# A helical minibinder on the surface of ubiquitin-related modifier 1

The binder covers the exposed face of a small β-sheet on ubiquitin-related modifier 1. Leucine and isoleucine side chains form the middle of this surface, with an acidic loop and helix along one edge and the C-terminal tail along another. All structures and effects on binding here are computed predictions, not measurements.

Target sequence: MASDTLSLKIEFGGGLELLFSNIRSHKITLPHLVPIDNSMDGTSHVPSSSTPPSATDGDKPIKTKPADVTYLMHYLRDNLLKERAELFMENGTVRPGILVLINDTDWELEGEGEYELKDGDEIVFISTLHGG

Starting binder, 93 residues: GEEEEESEEEELEEFIKEAEEFLSNLSVVLMVEGLPTEELEEMYEDLKNGNIDKEEFLFRLLRFFRYKDSLPHLKKNHDLFKQFVRIYKKANQ

Predicted structure:
Amino acid sequence: MASDTLSLKIEFGGGLELLFSNIRSHKITLPHLVPIDNSMDGTSHVPSSSTPPSATDGDKPIKTKPADVTYLMHYLRDNLLKERAELFMENGTVRPGILVLINDTDWELEGEGEYELKDGDEIVFISTLHGG
Amino acid sequence: GEEEEESEEEELEEFIKEAEEFLSNLSVVLMVEGLPTEELEEMYEDLKNGNIDKEEFLFRLLRFFRYKDSLPHLKKNHDLFKQFVRIYKKANQ
């Protein structure tokens, strides 16, 4: 059976760490399976915490998918970011000019926000904007 | 002691050699695209001459990517991108 959680190493650089309490390296734990965000319902308040969704809720089961980098970015914004979210995320993805590395590889080669996270992954966000 | 100083000097010399190689490769890529490269030569000379350290070199390199439209060209070249990642990590250790 797949593990219930993923242990990830997250790093920030190029001044981006200032938005995250000036801490460069973060170890975080995410659930392996996360709820599918139904944008028609618009519940962006789906809990930022690790509270698992109910498997049966009313007449329809709640569907899940493996956590991906998009889920990670929203988690970071909602749980670790201390200020000025617009310097990290814009239009549902990283702000232009932020480099994203997945295990030392440019995330554009790995599927960007749709990359499915694996236990032990290292994700690095590097700002080139200096406006921090 | 003296052995620690020699090891630190050797690490800096290695960084300078890696920076030279990276910047040379990046300059070729940018010149093919008609993009300016003079700031790369300037930051290498400042690093080599001790006018800036590794962290300031990285700062200038990241600024260069932002203001000279070179970032897409870095991302297209896998080997060049791997060189950048090595530079980034060594500058931050």

The binder makes contact through its third, fourth and fifth helices. Each mutant is built on the best design so far, the incumbent, and compared with it.

## L62->I, Y88->P and K89->R

Binder L62, in helix 3, rests on target I126 and T128. In helix 5, Y88 also lies against I126, and K89 forms a salt bridge with target D104. Carrying all three mutations, the binder is predicted to interact more weakly than the incumbent does.

It adopts a different pose, in which none of the new residues holds a steady contact. Proline is a natural suspect because it disrupts helices, but the three effects cannot be separated.

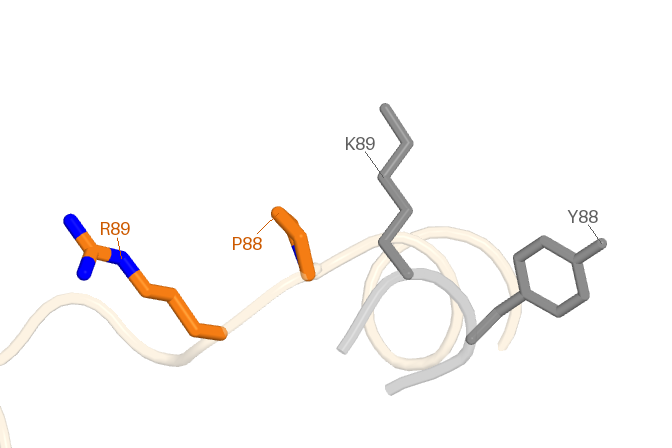
Y88->P and K89->R, with the old binder laid onto the new pose, showing old side chains in gray and new ones in orange; target residues, blue in these close-ups, are too distant to appear. Each close-up shows one of several predicted models, with close polar atoms joined by dashes; the discussion ignores those that don't recur across predictions.

## R63->Q

Binder R63, in helix 3, has no steady partner on the target. The R63->Q variant, set against the incumbent, is predicted to be a roughly equivalent binder. The glutamine only grazes target H130, so the positive charge seems dispensable. The incumbent stays.

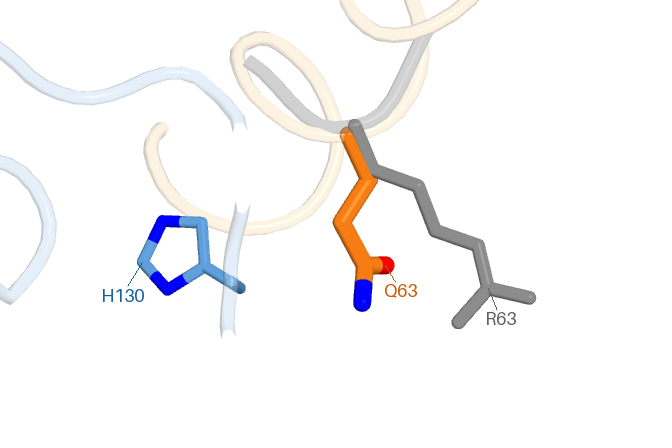
R63->Q beside target H130.

## R63->T

The same unpaired arginine now becomes a short, β-branched threonine. If R63->T is made, binding is likely to be comparable. Threonine finds no lasting contact either, suggesting a tolerant position, and arginine is retained.

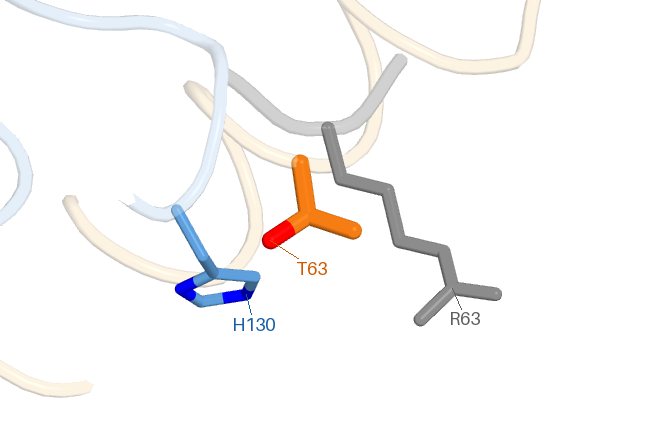
R63->T with target H130.

## L62->M, L71->S and F81->M

These binder residues all meet the sheet: L62 at target I126 and T128, L71 in helix 4 at L99, and F81 in helix 5 at L101 and D106. With the three mutations, the predicted interaction is far weaker than the incumbent's.

No reliable pose emerges. Two shaped hydrophobic side chains become flexible ones and a third becomes small and polar, which plausibly loosens the whole contact patch, though no single mutation can be blamed.

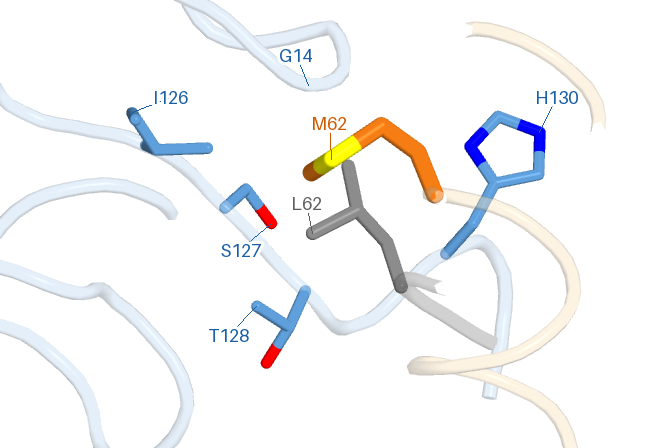
L62->M with target G14, I126, S127, T128 and H130.

## L62->E

Here binder L62, over target I126 and T128, changes alone. The L62->E variant is predicted to be a far weaker binder than the incumbent.

Again the complex has no trustworthy placement. The likely problem is that a carboxylate must shed water to occupy the leucine's place and gets little back from a largely nonpolar surface.

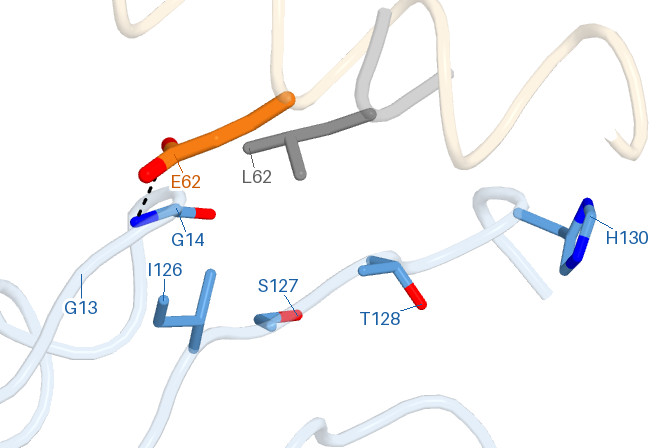
L62->E with target G13, G14, I126, S127, T128 and H130.

## K75->Y

Binder K75, in helix 4, lies against target D106 and forms a salt bridge with E108. If K75->Y is made, binding is likely to be much poorer.

The tyrosine touches target L99 and D106, but the salt bridge is gone. Extra hydrophobic contact apparently cannot replace a positive charge at this acidic edge.

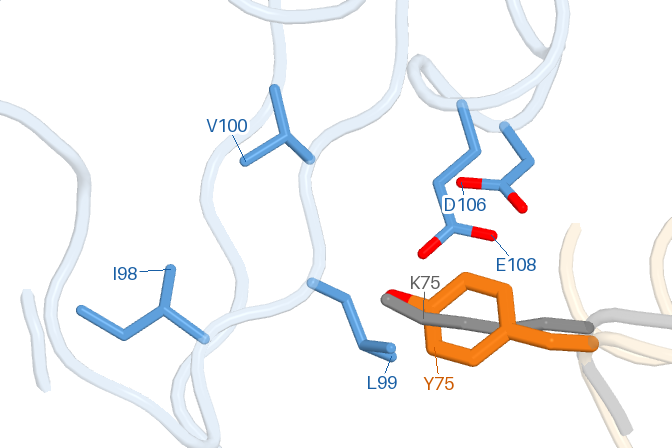
K75->Y with target I98, L99, V100, D106 and E108.

## Y88->D

The ring of binder Y88 covers target I126. Carrying Y88->D, the binder forms a far weaker predicted interaction than the incumbent.

Its position on the target becomes uncertain. Aspartate is short, charged and a poor helix former, so it probably leaves I126 uncovered and may also unsettle helix 5.

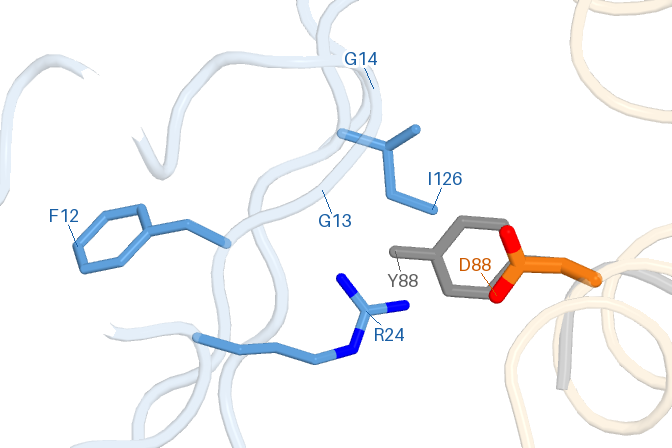
Y88->D, with the variant laid onto the earlier design's pose, near target F12, G13, G14, R24 and I126.

## Y88->I

This time the binder's tyrosine over target I126 gives way to an aliphatic side chain. The Y88->I variant, set against the incumbent, is a weaker binder in the prediction.

Isoleucine still touches I126, but the pose shifts. Binder K75 gains a salt bridge to target D106, and binder N92 a backbone hydrogen bond with target R24, without making up the difference. Hydrophobicity alone seems insufficient here; the ring's reach and flat shape probably matter too.

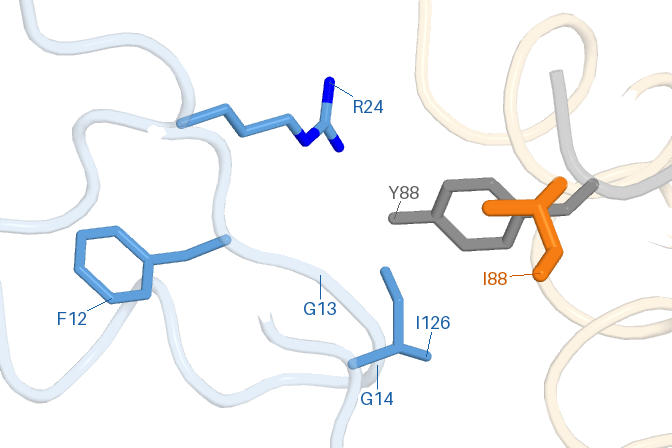
Y88->I with target F12, G13, G14, R24 and I126.

## S7->G, H73->E and F81->L

Binder S7 in helix 1 and H73 in helix 4 have no steady target contacts, while F81 sits on target L101 and D106. If all three are mutated, binding is likely to be poorer.

L81 keeps both partners and adds target T105, and binder F84 now reaches target I126, so the contacts do not explain the decline. A smaller side chain at 81, a helix-weakening glycine or the new negative charge could each contribute.

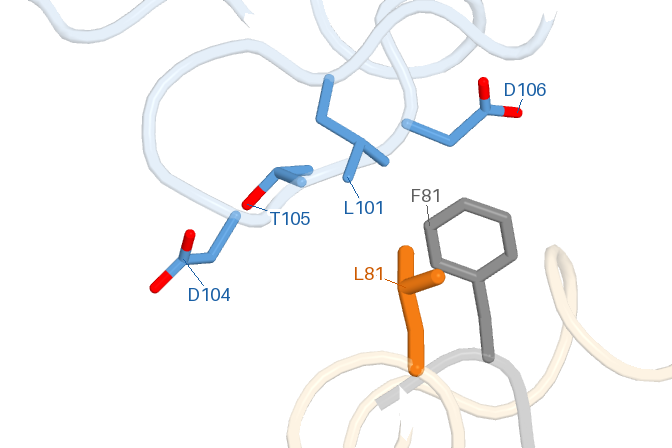
F81->L with target L101, D104, T105 and D106.

## I87->V

Binder I87 sits in helix 5, next to Y88, without steadily touching the target. Carrying I87->V, the binder is predicted to interact more strongly than the incumbent does, and this mutant takes its place.

Valine makes no steady contact either, so the interface offers no direct explanation. Removing one carbon may change how helix 5 settles against the rest of the binder.

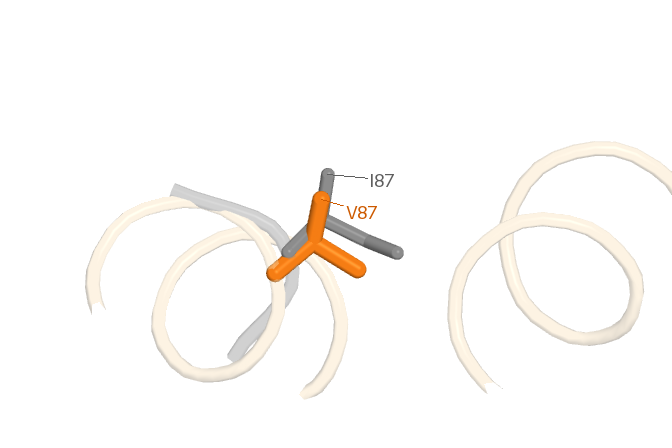
I87->V, with no target residue close enough to be drawn.

## V85->I

Binder V85, also in helix 5, fits against target L101 and D104. The V85->I variant is expected to be a weaker binder than the incumbent.

Isoleucine keeps the same partners. Elsewhere, binder R63 gains contact with target H130, while binder K89 loses a salt bridge that the incumbent makes to target E122. The site may already be full, with the added carbon nudging the helix.

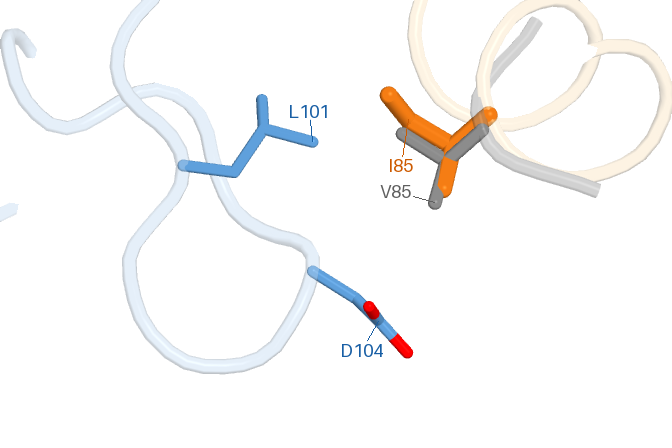
V85->I with target L101 and D104.

## G1->N, R66->G and K82->Q

Binder R66, in helix 3, leans on T128 and L129 of the target's tail. Neither G1 at the binder's N-terminus nor K82 in helix 5 has a steady target partner. If these three mutations are made, binding is likely to be better, and all are carried into the new incumbent.

Q82 hydrogen-bonds to the backbone of target D104, G66 only brushes the tail, and N1 makes no steady contact. The bridge from binder K89 to target E122 is lost. The new hydrogen bond or extra room for the tail might help, but this mutant cannot apportion the credit.

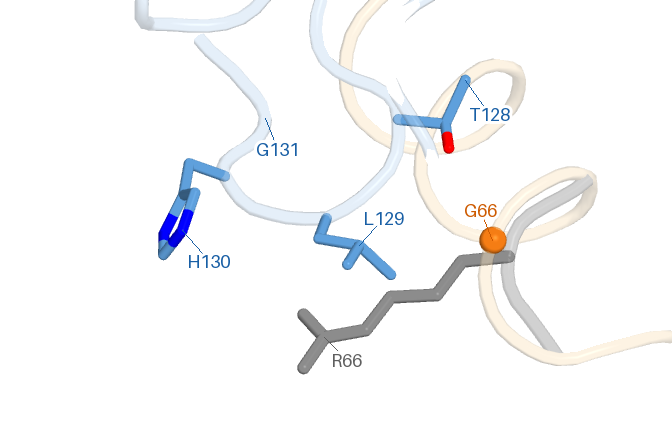
R66->G with target T128, L129, H130 and G131.

## N49->S

Binder N49 lies in helix 2, away from the interface. With N49->S, the predicted interaction about matches the incumbent's, and the mutation is not kept.

Serine likewise stays off the target. Binder K89 regains target E122 and binder N92 hydrogen-bonds to target R24, which suggests that these peripheral contacts can come and go with little consequence.

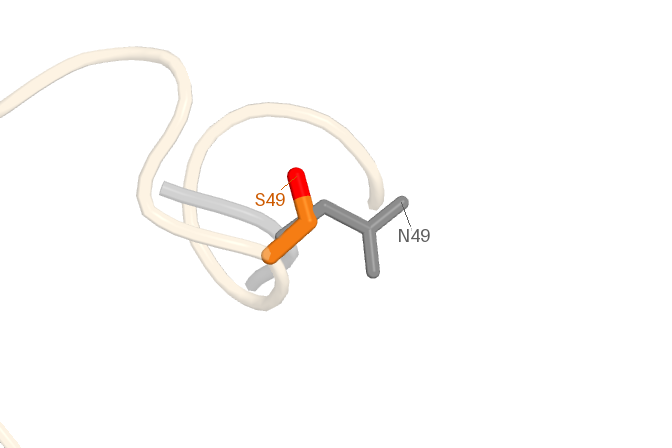
N49->S, with no target residue within drawing range.

## Q82->E

Binder Q82 makes the hydrogen bond to the backbone of target D104. The Q82->E variant, set against the incumbent, is modelled as an approximately equivalent binder, so glutamine stays.

Glutamate, which lacks the amide donor, has no steady contact. Binder F59 picks up target H130, while binder N92 stops resting on target R24. The hydrogen bond therefore looks nonessential, and is a doubtful explanation for the earlier gain.

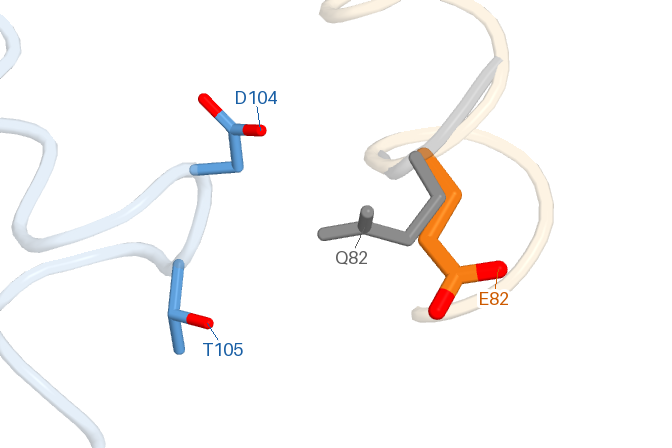
Q82->E with target D104 and T105.

## Y67->G

Binder Y67, in helix 3, is near the target's tail but has no persistent contact with it. If Y67->G is made, binding is likely to be comparable, and the incumbent is unchanged.

Glycine makes no steady contact, although binder R63 now meets target H130. This ring evidently contributes little to the modelled interface.

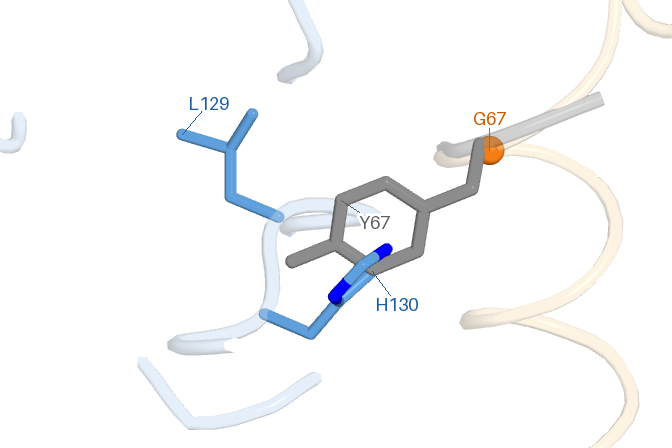
Y67->G with target L129 and H130.

## F59->M

Binder F59, in helix 3, began against target H130 and in the incumbent touches G132, the tip of the tail. Carrying F59->M, the binder forms a stronger predicted interaction, making this the new incumbent.

Methionine lies against target G14, in a loop beside the sheet, and binder Y88 extends its contact to target V124. A flexible side chain may fit the exposed backbone of this glycine loop better than a rigid ring, letting the binder settle onto the sheet.

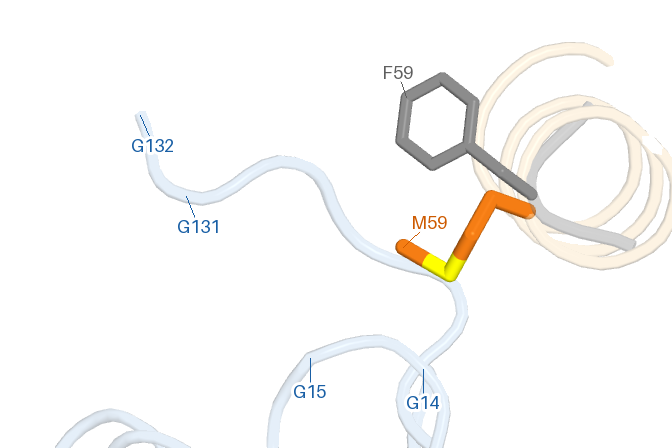
F59->M with target G14, G15, G131 and G132.

## K75->Y on the M59 background

In this incumbent, binder K75 still touches target D106 and pairs with E108. The K75->Y variant is predicted to be a far weaker binder.

Tyrosine again meets target L99 and D106 at the expense of the salt bridge. New contacts from binder F84 to target I126, and a hydrogen bond from binder Y88 to target E11, do not compensate. The same result on two backgrounds strengthens the case for charge pairing here.

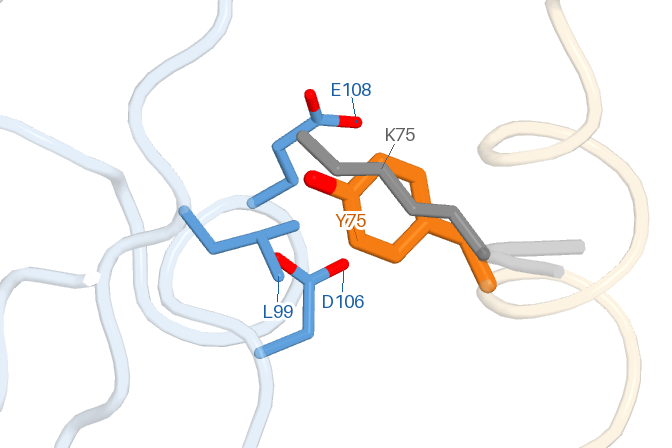
K75->Y with target L99, D106 and E108.

## What this target wants from a binder

The best design carries G1->N, F59->M, R66->G, K82->Q and I87->V. It is predicted to bind far better than the starting design, with a confidently modelled interface.

Final sequence: NEEEEESEEEELEEFIKEAEEFLSNLSVVLMVEGLPTEELEEMYEDLKNGNIDKEEFLMRLLRFFGYKDSLPHLKKNHDLFQQFVRVYKKANQ

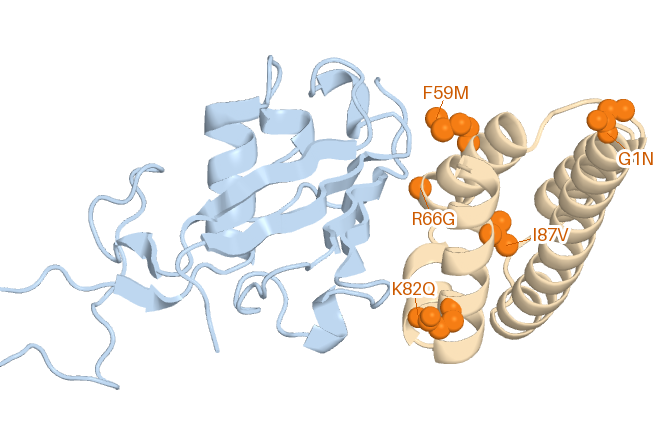
The final complex, with the target pale blue, the binder pale orange and side chains that differ from the start as orange spheres.

The predictions favor a closely fitted hydrophobic cover for the sheet. That means leucine at binder position 62 against target I126 and T128, an aromatic ring at 88 over V124 and I126, and a compact valine at 85 against L101. Binder L71 and F84 on target L99, and F81 on target L101, complete the patch, though none was tested alone.

Around the rim, the predictions favor lysine at binder position 75, paired with target E108, and methionine at 59 against target G14. Binder K89 pairs with target D104, but its separate contribution is unknown. Valine at 87 appears to help indirectly, while binder positions 49, 63, 67 and 82 tolerate the substitutions tried.

The changes to avoid, on this computed evidence, are acidic residues at 62 or 88, a smaller side chain at 88, extra bulk at 85, and trading the positive charge at 75 for an aromatic ring.